The site considered here posed a problem of mixed chemistry: a binder had to cover exposed aromatic and aliphatic side chains, spread over helix, strand and loop, while accommodating the charged groups among them. The target was a dTTP/UTP pyrophosphatase from Thorsellia, possibly a single domain of it, and the starting design was a helical minibinder of 68 residues. All structures and binding outcomes described here came from a predictive model, and none was measured.

Target sequence: MQQTLFLASTSPRRFELLSSLDIPFDVLHINVPEIKSPNELPETYVQRLSRDKAIAGIEMTIGKRIVIGADTIGVLDDLVLEKPRDESDAILMLKQLSGRTHTVLTGLTVATETKSITDVIKAEVTFRKLSEEEIIKYVATKEPLDKAGSYGIQGRGGAFVKSINGNYQAIIGLPLAHLIEMLSDIK

Starting binder sequence: MSKEEKEAKKLYRELKKLVKKYPKDFEDPVVQSRFEYLEYLIEKGEYKVFRKQYKIYLKRVEKAIAEQ

This is the structural model for those sequences.
């Protein structure tokens, strides 16, 4: 029996990335608590969330299968960048990111019914200095309001990014090169 | 409601009606998850991704029906 591939993520960006591999897969709509434990390091947190999502996908499916779990966070000054609460919060977050380098961490888990592999992939994103006017205009588009760190690199927020050190797809949320190796290793 | 939203909702309802003819399949958690994802994509205005997923799911449904 051929293994069935599942993506335990509703992210449209991860769907599009995985689709580029021309491997059949199904998307699982899962809900896991996205609450960081006290003293949990950001790297540990994102790995745990990716694992929780993959395991939830295993638990809702049957048969021979592989489930991909992923989670992506930004980190500035050792603090996890959350989704903004409102437009004012998004403006403040973007002011904090302006002219600085922050880290993007993607936790990635590949699981079968009997085992799993989890990794974290890092990238650094450097913003140019942003004027208050352009921040306000960007937030008015509503693009940042459902995004951790208050920006989307593939959208209008891409114009804020001066440089990247690391894997671009990890910033989007699904580093395909790492995923391919993990899919090979879990076999 | 936009033209894209109206069309997506129509396609969603038609596919759901088709699958509901097969209650055991409709109750499968994976099948339920497919419809939850399509609904989520409509809610987020992600119509390009919606159409890609819709076509994939429709092909699977048609194949399953043909195998009966």
């Amino acid at each position: 029996m051929q293994q069935t591939l599942f993506l335990a993520s509703t992210s449209p960006r991860r769907f599009e990335l995985l689709s580029s591999l021309d491997i059949p897969f199904d998307v699982l709509h899962i809900n896991v608590p996205e609450i960081k434990s006290p003293n949990e390091l950001p790297e540990t947190y994102v790995q745990r969330l990716s694992r929780d999502k993959a395991i939830a996908g295993i638990e809702m499916t049957i048969g021979k299968r592989i489930v991909i779990g992923a989670d992506t966070i930004g980190v500035l000054d050792d603090l996890v960048l959350e989704k903004p609460r409102d437009e004012s919060d998004a403006i403040l977050m973007l002011k904090q990111l302006s002219g600085r380098t922050h880290t993007v961490l993607t936790g990635l888990t590949v699981a079968t019914e009997t085992k799993s592999i989890t990794d974290v992939i890092k990238a650094e994103v450097t913003f140019r200095k942003l004027s208050e006017e352009e921040i306000i205009k960007y937030v008015a588009t509503k693009e940042p309001l459902d995004k951790a760190g208050s920006y989307g690199i593939q959208g209008r927020g891409g114009a804020f990014v001066k440089s990247i050190n690391g894997n671009y797809q990890a910033i989007i949320g699904l580093p395909l090169a790492h995923l391919i190796e993990m899919l090979s290793d879990i076999k | 409601m936009s033209k894209e939203e109206k069309e997506a909702k129509k396609l969603y309802r038609e596919l759901k009606k088709l699958v509901k003819k097969y209650p055991k399949d409709f109750e499968d958690p994976v099948v339920q998850s497919r419809f939850e994802y399509l609904e989520y994509l409509i809610e987020k205005g992600e119509y390009k991704v919606f159409r890609k997923q819709y076509k994939i799911y429709l092909k699977r449904v048609e194949k399953a029906i043909a195998e009966q």

The binder faced the target with helices 3 and 4 and the loop between them. Each design was made by replacements in the current lead, the best binder up to that point, and was compared with it.

The first design had phenylalanine in place of Tyr57 and valine in place of Arg60, and ranked far worse. The model could not place it reliably on the target. Both positions lay in helix 4, where Tyr57 had only grazed target Asp26 and Val27, while Arg60 had made a salt bridge to Asp26 and a hydrogen bond to the backbone of target Phe25. Valine can do neither, which made it the likelier cause, although the replacements were not separated.

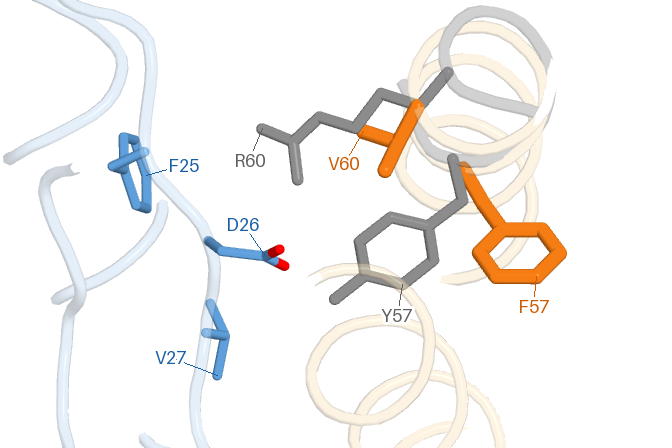
Phenylalanine in place of Tyr57 and valine in place of Arg60, laid onto the earlier pose near target Phe25, Asp26 and Val27, with old side chains gray, new ones orange and target residues blue. Only one of the repeated predictions is pictured each time, with dashes for its possible hydrogen bonds; the text follows the consensus of the predictions, so the two can differ.

Phenylalanine in place of Tyr37, together with methionine in place of Ile56, was predicted to be beneficial, and this design became the current lead. In helix 3, Phe37 kept the tyrosine's contacts with target Thr10 and Val27 and added target Phe15. From helix 4, Met56 lay against that same ring, which isoleucine had scarcely reached. Binder Val30 also picked up target Asp26. Fuller nonpolar coverage of Phe15 was a plausible explanation, with the credit belonging to the pair.

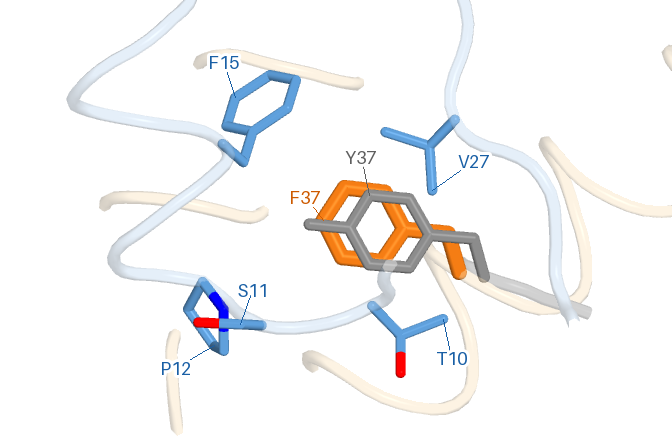
Phenylalanine in place of Tyr37, with target Thr10, Pro12, Phe15 and Val27.

With glycine in place of Ser33 and asparagine in place of Glu36, the binder was much less likely to bind, by the model. No dependable pose emerged. Both helix 3 residues had engaged target His29: Ser33 hydrogen-bonded to its backbone while resting on target Leu28, and Glu36 lay against it and formed another hydrogen bond. Glycine lacks a side chain, asparagine has less reach, and both are poor helix formers, so contacts and helix may have suffered together.

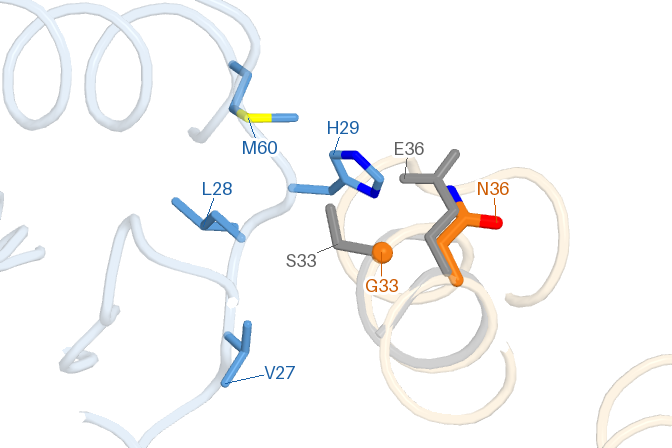
Glycine in place of Ser33 and asparagine in place of Glu36, with target Val27, Leu28 and His29.

Another design combined glycine in place of Pro29 with aspartate in place of Glu46. This was expected to hurt severely, and it left the pose uncertain. Binder Pro29, in helix 3, had only brushed target Met60, whereas Glu46, in the loop, had lain on target Pro12 and paired with target Arg13. Aspartate keeps the charge but is one methylene shorter, perhaps too short for both tasks. Glycine could also have loosened the helix.

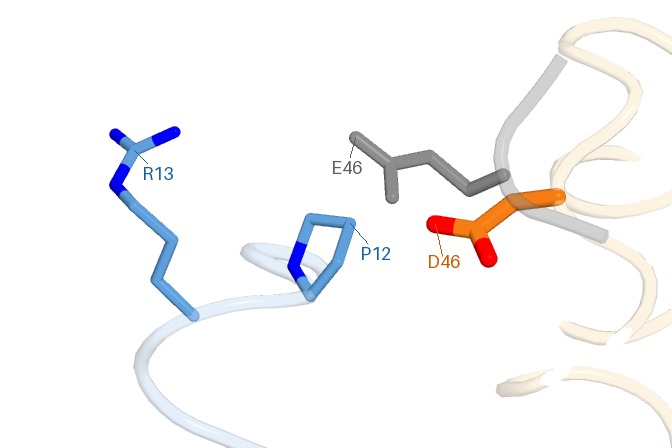
Aspartate in place of Glu46, with target Pro12 and Arg13.

Tryptophan in place of Val30 and glutamate in place of Val49 were predicted to be strongly deleterious, again without a trustworthy pose. Val30, in helix 3, had fitted against target Phe6 and Asp26, where an indole may have been too large. Val49, in helix 4, had touched target Pro12, Phe15 and Glu16, so glutamate would have brought a negative charge onto nonpolar surface beside another acid. Either could have accounted for the loss.

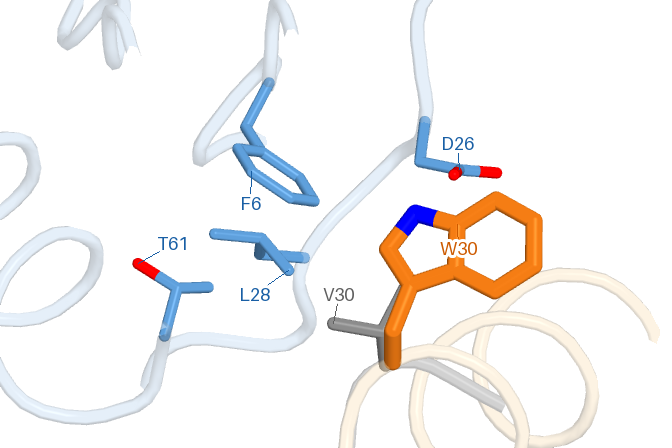
Tryptophan in place of Val30, laid onto the earlier pose near target Phe6, Asp26 and Leu28.

Alanine in place of Gln53 ranked better and was carried forward in the current lead. This helix 4 position touched target Phe15 before and after, so no new partner explained the gain. A methyl group probably suited the aromatic ring better than a flexible, polar amide, and alanine also favors a helix.

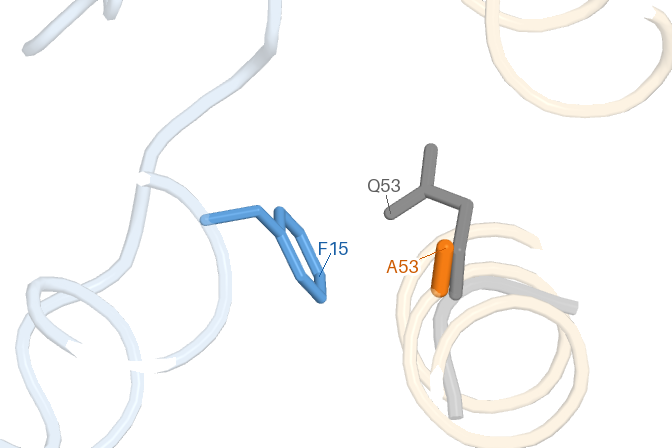
Alanine in place of Gln53, with target Phe15.

The design with phenylalanine in place of Leu41 and leucine in place of Tyr57 ranked far below the current lead. Phe41, in helix 3, still met target Pro12, while Leu57 lost the tyrosine's marginal contacts. Packing on target Asp26 passed from binder Val30 to Arg34. A bulkier ring at Pro12 might have shifted the helix, but the contacts alone did not explain so large a fall.

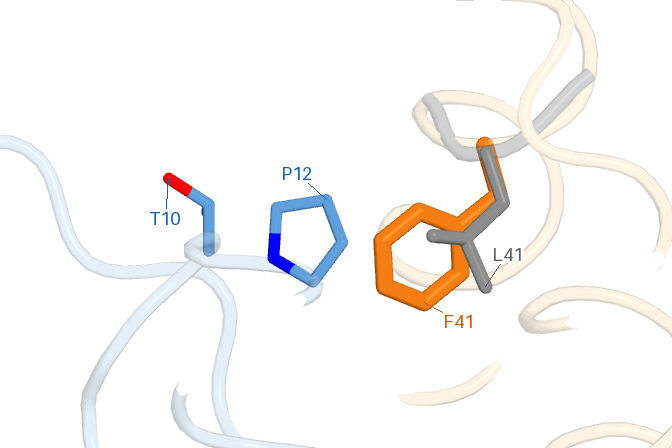
Phenylalanine in place of Leu41, with target Thr10 and Pro12.

Methionine in place of Glu36, paired with lysine in place of Arg60, was expected to help, and both were retained in the current lead. Met36 lay against target His29 as the glutamate had, offering the imidazole an uncharged surface. Lys60 preserved the hydrogen bond to the target Phe25 backbone and the salt bridge to Asp26, and now also packed against that aspartate. Either change, or both, may have supplied the gain.

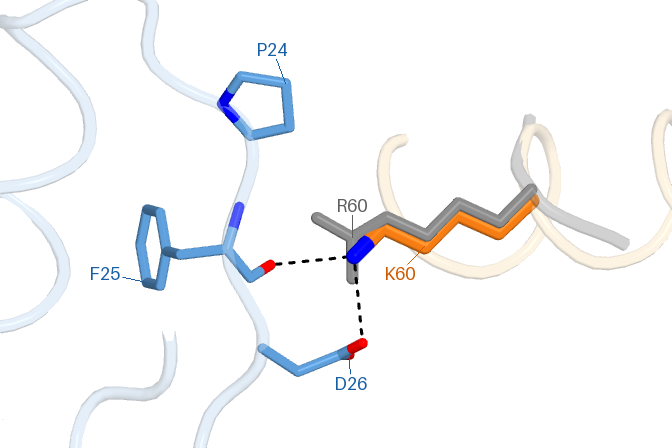
Lysine in place of Arg60, with target Pro24, Phe25 and Asp26.

Serine in place of Tyr40 was predicted to be neutral. The tyrosine, in helix 3, had covered target Thr10 and Pro12, and serine kept only a faint contact with Thr10. The ring evidently contributed little net benefit, and the current lead was unchanged.

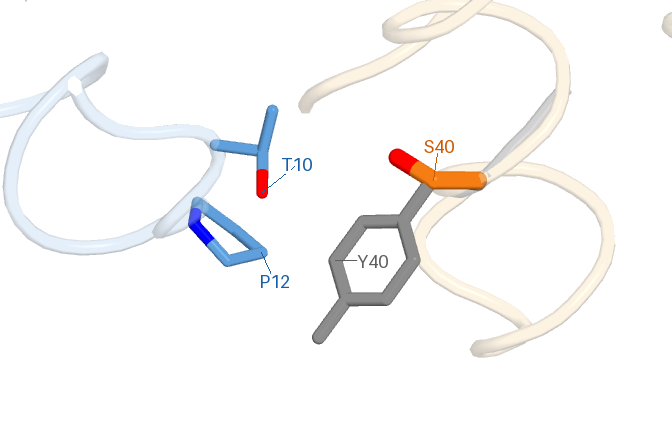
Serine in place of Tyr40, with target Thr10 and Pro12.

A design carrying leucine in place of Glu39 and methionine in place of Lys52 ranked about level with the current lead and was not kept. Position 39, in helix 3, had no persistent target partner with either residue. In helix 4, Met52 retained the lysine's contact with target Phe15 and extended to Glu16, without apparent advantage.

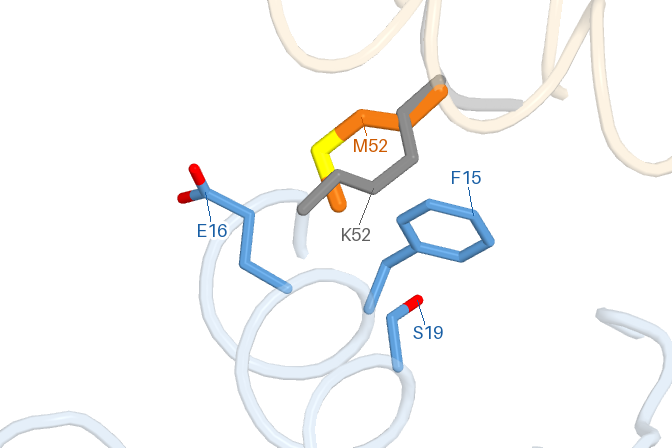
Methionine in place of Lys52, with target Phe15, Glu16 and Ser19.

Glycine in place of Arg34 and lysine in place of Glu46 made the binder less likely to bind, by the model. Two salt bridges disappeared, one from Arg34 in helix 3 to target Asp26 and one from Glu46 to target Arg13. Gly34 only skimmed target Val27, and Lys46, now of the same charge as Arg13, hardly reached Pro12. New contacts of binder Val30 with target Leu28 and binder Met56 with target Phe25 did not compensate.

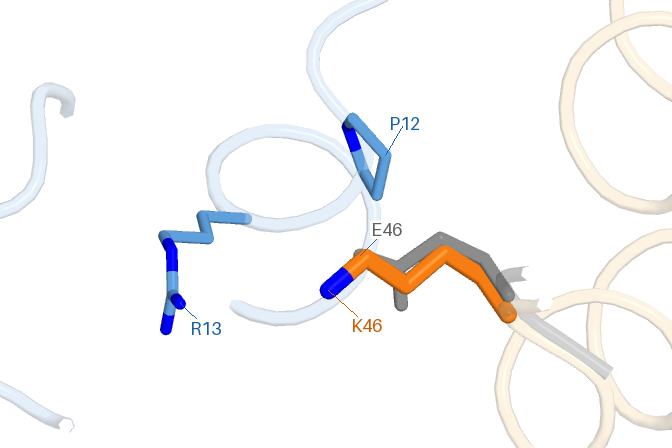
Lysine in place of Glu46, with target Pro12 and Arg13.

When lysine in place of Glu46 was combined with arginine in place of Met56, the design ranked much worse. The Arg13 salt bridge was again lost. Arg56 touched target Phe15 and Phe25 and hydrogen-bonded to the backbone of target Ile23, and binder Lys52 gained a salt bridge to target Glu16. These additions may have been outweighed by the charge reversal at position 46 and the cost of desolvating arginine among aromatic rings.

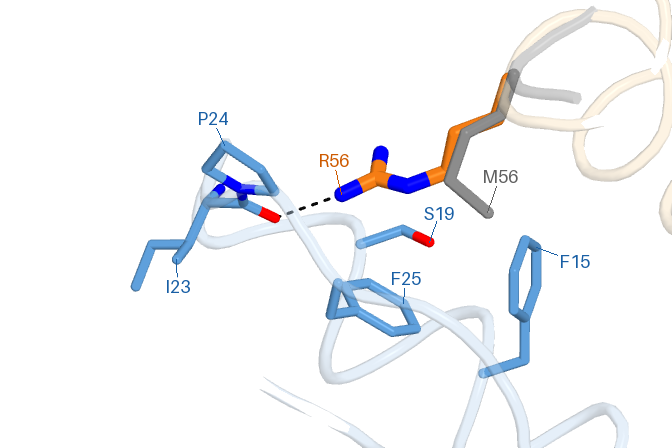
Arginine in place of Met56, with target Phe15, Ile23 and Phe25.

Leucine in place of Met36 was expected neither to help nor to hurt, and methionine was kept. Both rested on target His29, suggesting that either nonpolar side chain of this size would serve.

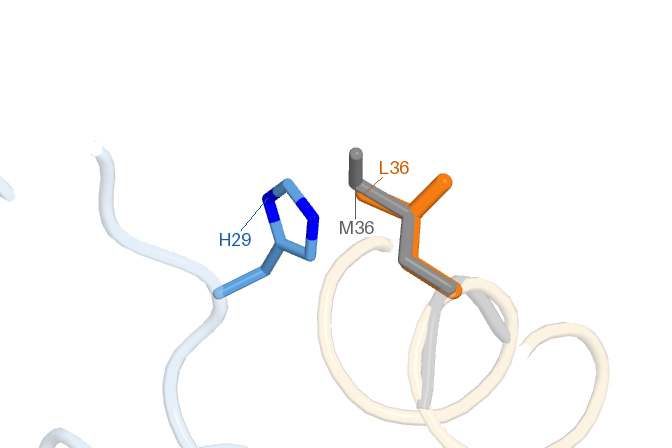
Leucine in place of Met36, with target His29.

Leucine in place of Met36 with isoleucine in place of Tyr57 also ranked about the same. Leu36 stayed on target His29, Ile57 had no lasting target contact, and binder Met56 reached target Phe25. Tyr57 thus appeared dispensable, which cast more suspicion on Val60 and Phe41 in the earlier pairs, though those had different residues at position 57.

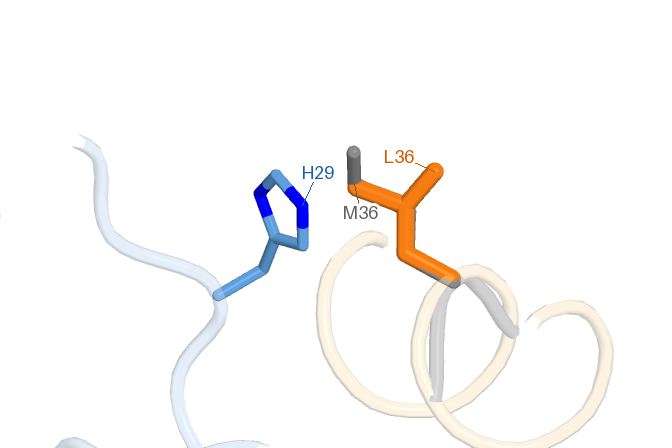
Leucine in place of Met36, from the design also carrying Ile57, with target His29.

With phenylalanine in place of Tyr47, the binder was about as likely to bind, by the model. Neither ring at this helix 4 position engaged the target consistently, so removing the hydroxyl cost no interaction with it.

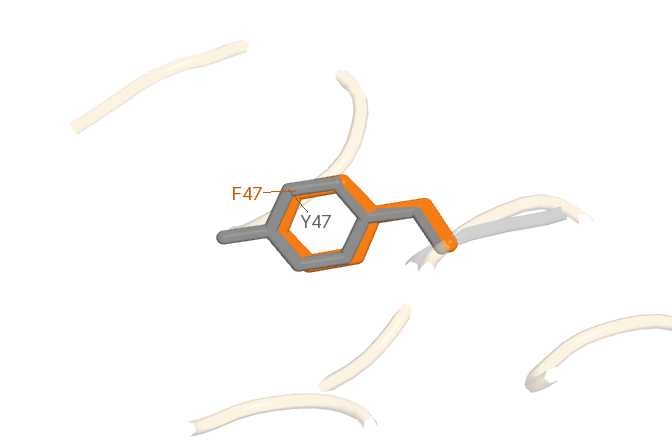
Phenylalanine in place of Tyr47, with no target residue near enough to be drawn.

The combination of leucine in place of Met36 and methionine in place of Lys52 was predicted to be neutral. Leu36 held target His29, and Met52 spanned target Phe15 and Glu16, as each had before.

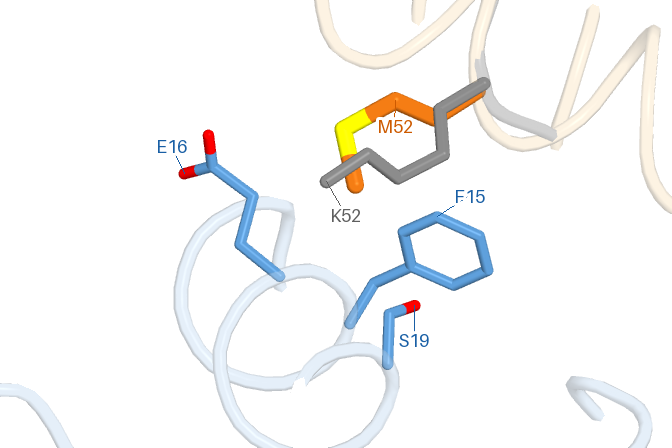
Methionine in place of Lys52, from the design also carrying Leu36, with target Phe15, Glu16 and Ser19.

On its own, methionine in place of Lys52 left the ranking essentially unchanged, and lysine was retained. The added contact with target Glu16 again brought no benefit. The hydrocarbon portion of lysine presumably covered target Phe15 well enough.

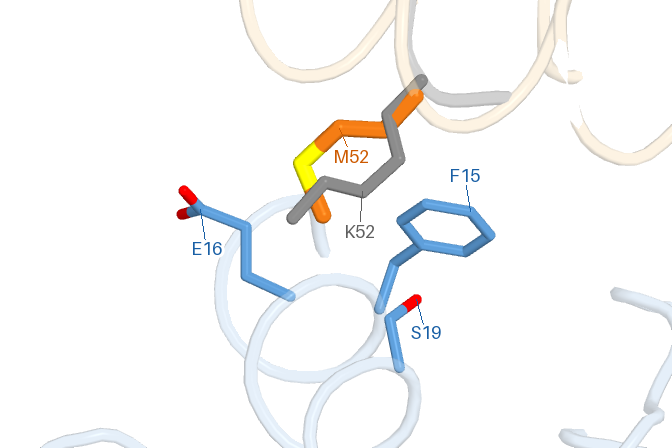
Methionine alone in place of Lys52, with target Phe15, Glu16 and Ser19.

Lysine in place of Arg34 was predicted to be deleterious. Lys34 kept the salt bridge to target Asp26 and packed against it, but binder Lys60 lost its hydrogen bond to the target Phe25 backbone. Binder Tyr57 bonded to that backbone instead and touched target Phe15, while binder Met56 met Phe25. Charge alone was apparently insufficient, and arginine's longer reach and broad guanidinium may have supported a better arrangement around Asp26.

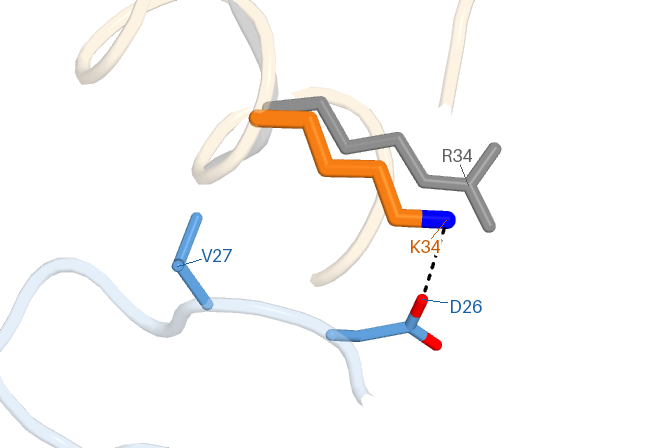
Lysine in place of Arg34, with target Asp26 and Val27.

The best design overall was therefore the one that had introduced Met36 and Lys60, and it also carried Phe37, Ala53 and Met56. It ranked far better than the starting design, and its interface was predicted with confidence.

Final binder sequence: MSKEEKEAKKLYRELKKLVKKYPKDFEDPVVQSRFMFLEYLIEKGEYKVFRKAYKMYLKKVEKAIAEQ

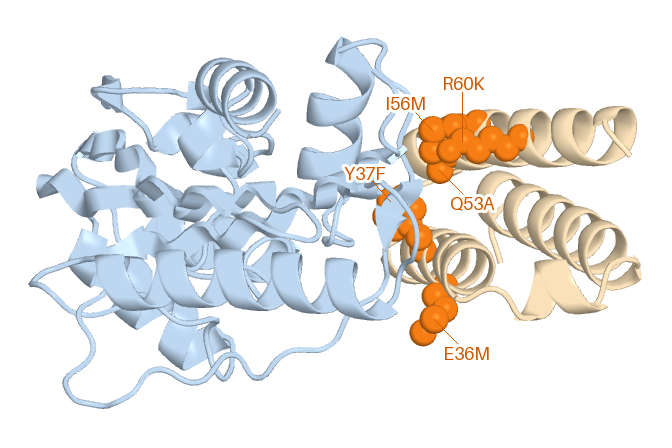
The whole final complex, with the target pale blue, the binder pale orange and the side chains that differ from the start as orange spheres.

Taken together, the predictions favored nonpolar coverage of target Phe15 and Pro12, flanked by complementary charges. Binder Phe37, Val49, Ala53 and Met56 surrounded Phe15, with the small residue at position 53 the only gain traced to a single replacement, and Leu41 rested on Pro12. Along the adjoining stretch of the target, the model favored compact Val30 on Phe6, Ser33 bonded to the His29 backbone, and methionine or leucine at position 36 against His29. Target Asp26 was best served by arginine at binder position 34 and a long cation at 60 that also reached the Phe25 backbone, and target Arg13 by glutamate at 46. Binder Lys44 paired with target Asp146 but was never varied, while positions 39, 40, 47, 52 and 57 tolerated at least one alternative.

The predictions argued against lysine at 34 and, on the less certain evidence of paired replacements, against glycine in helix 3, extra bulk at 30 or 41, charge at 49 or 56, a shortened or reversed side chain at 46, and loss of the cation at 60.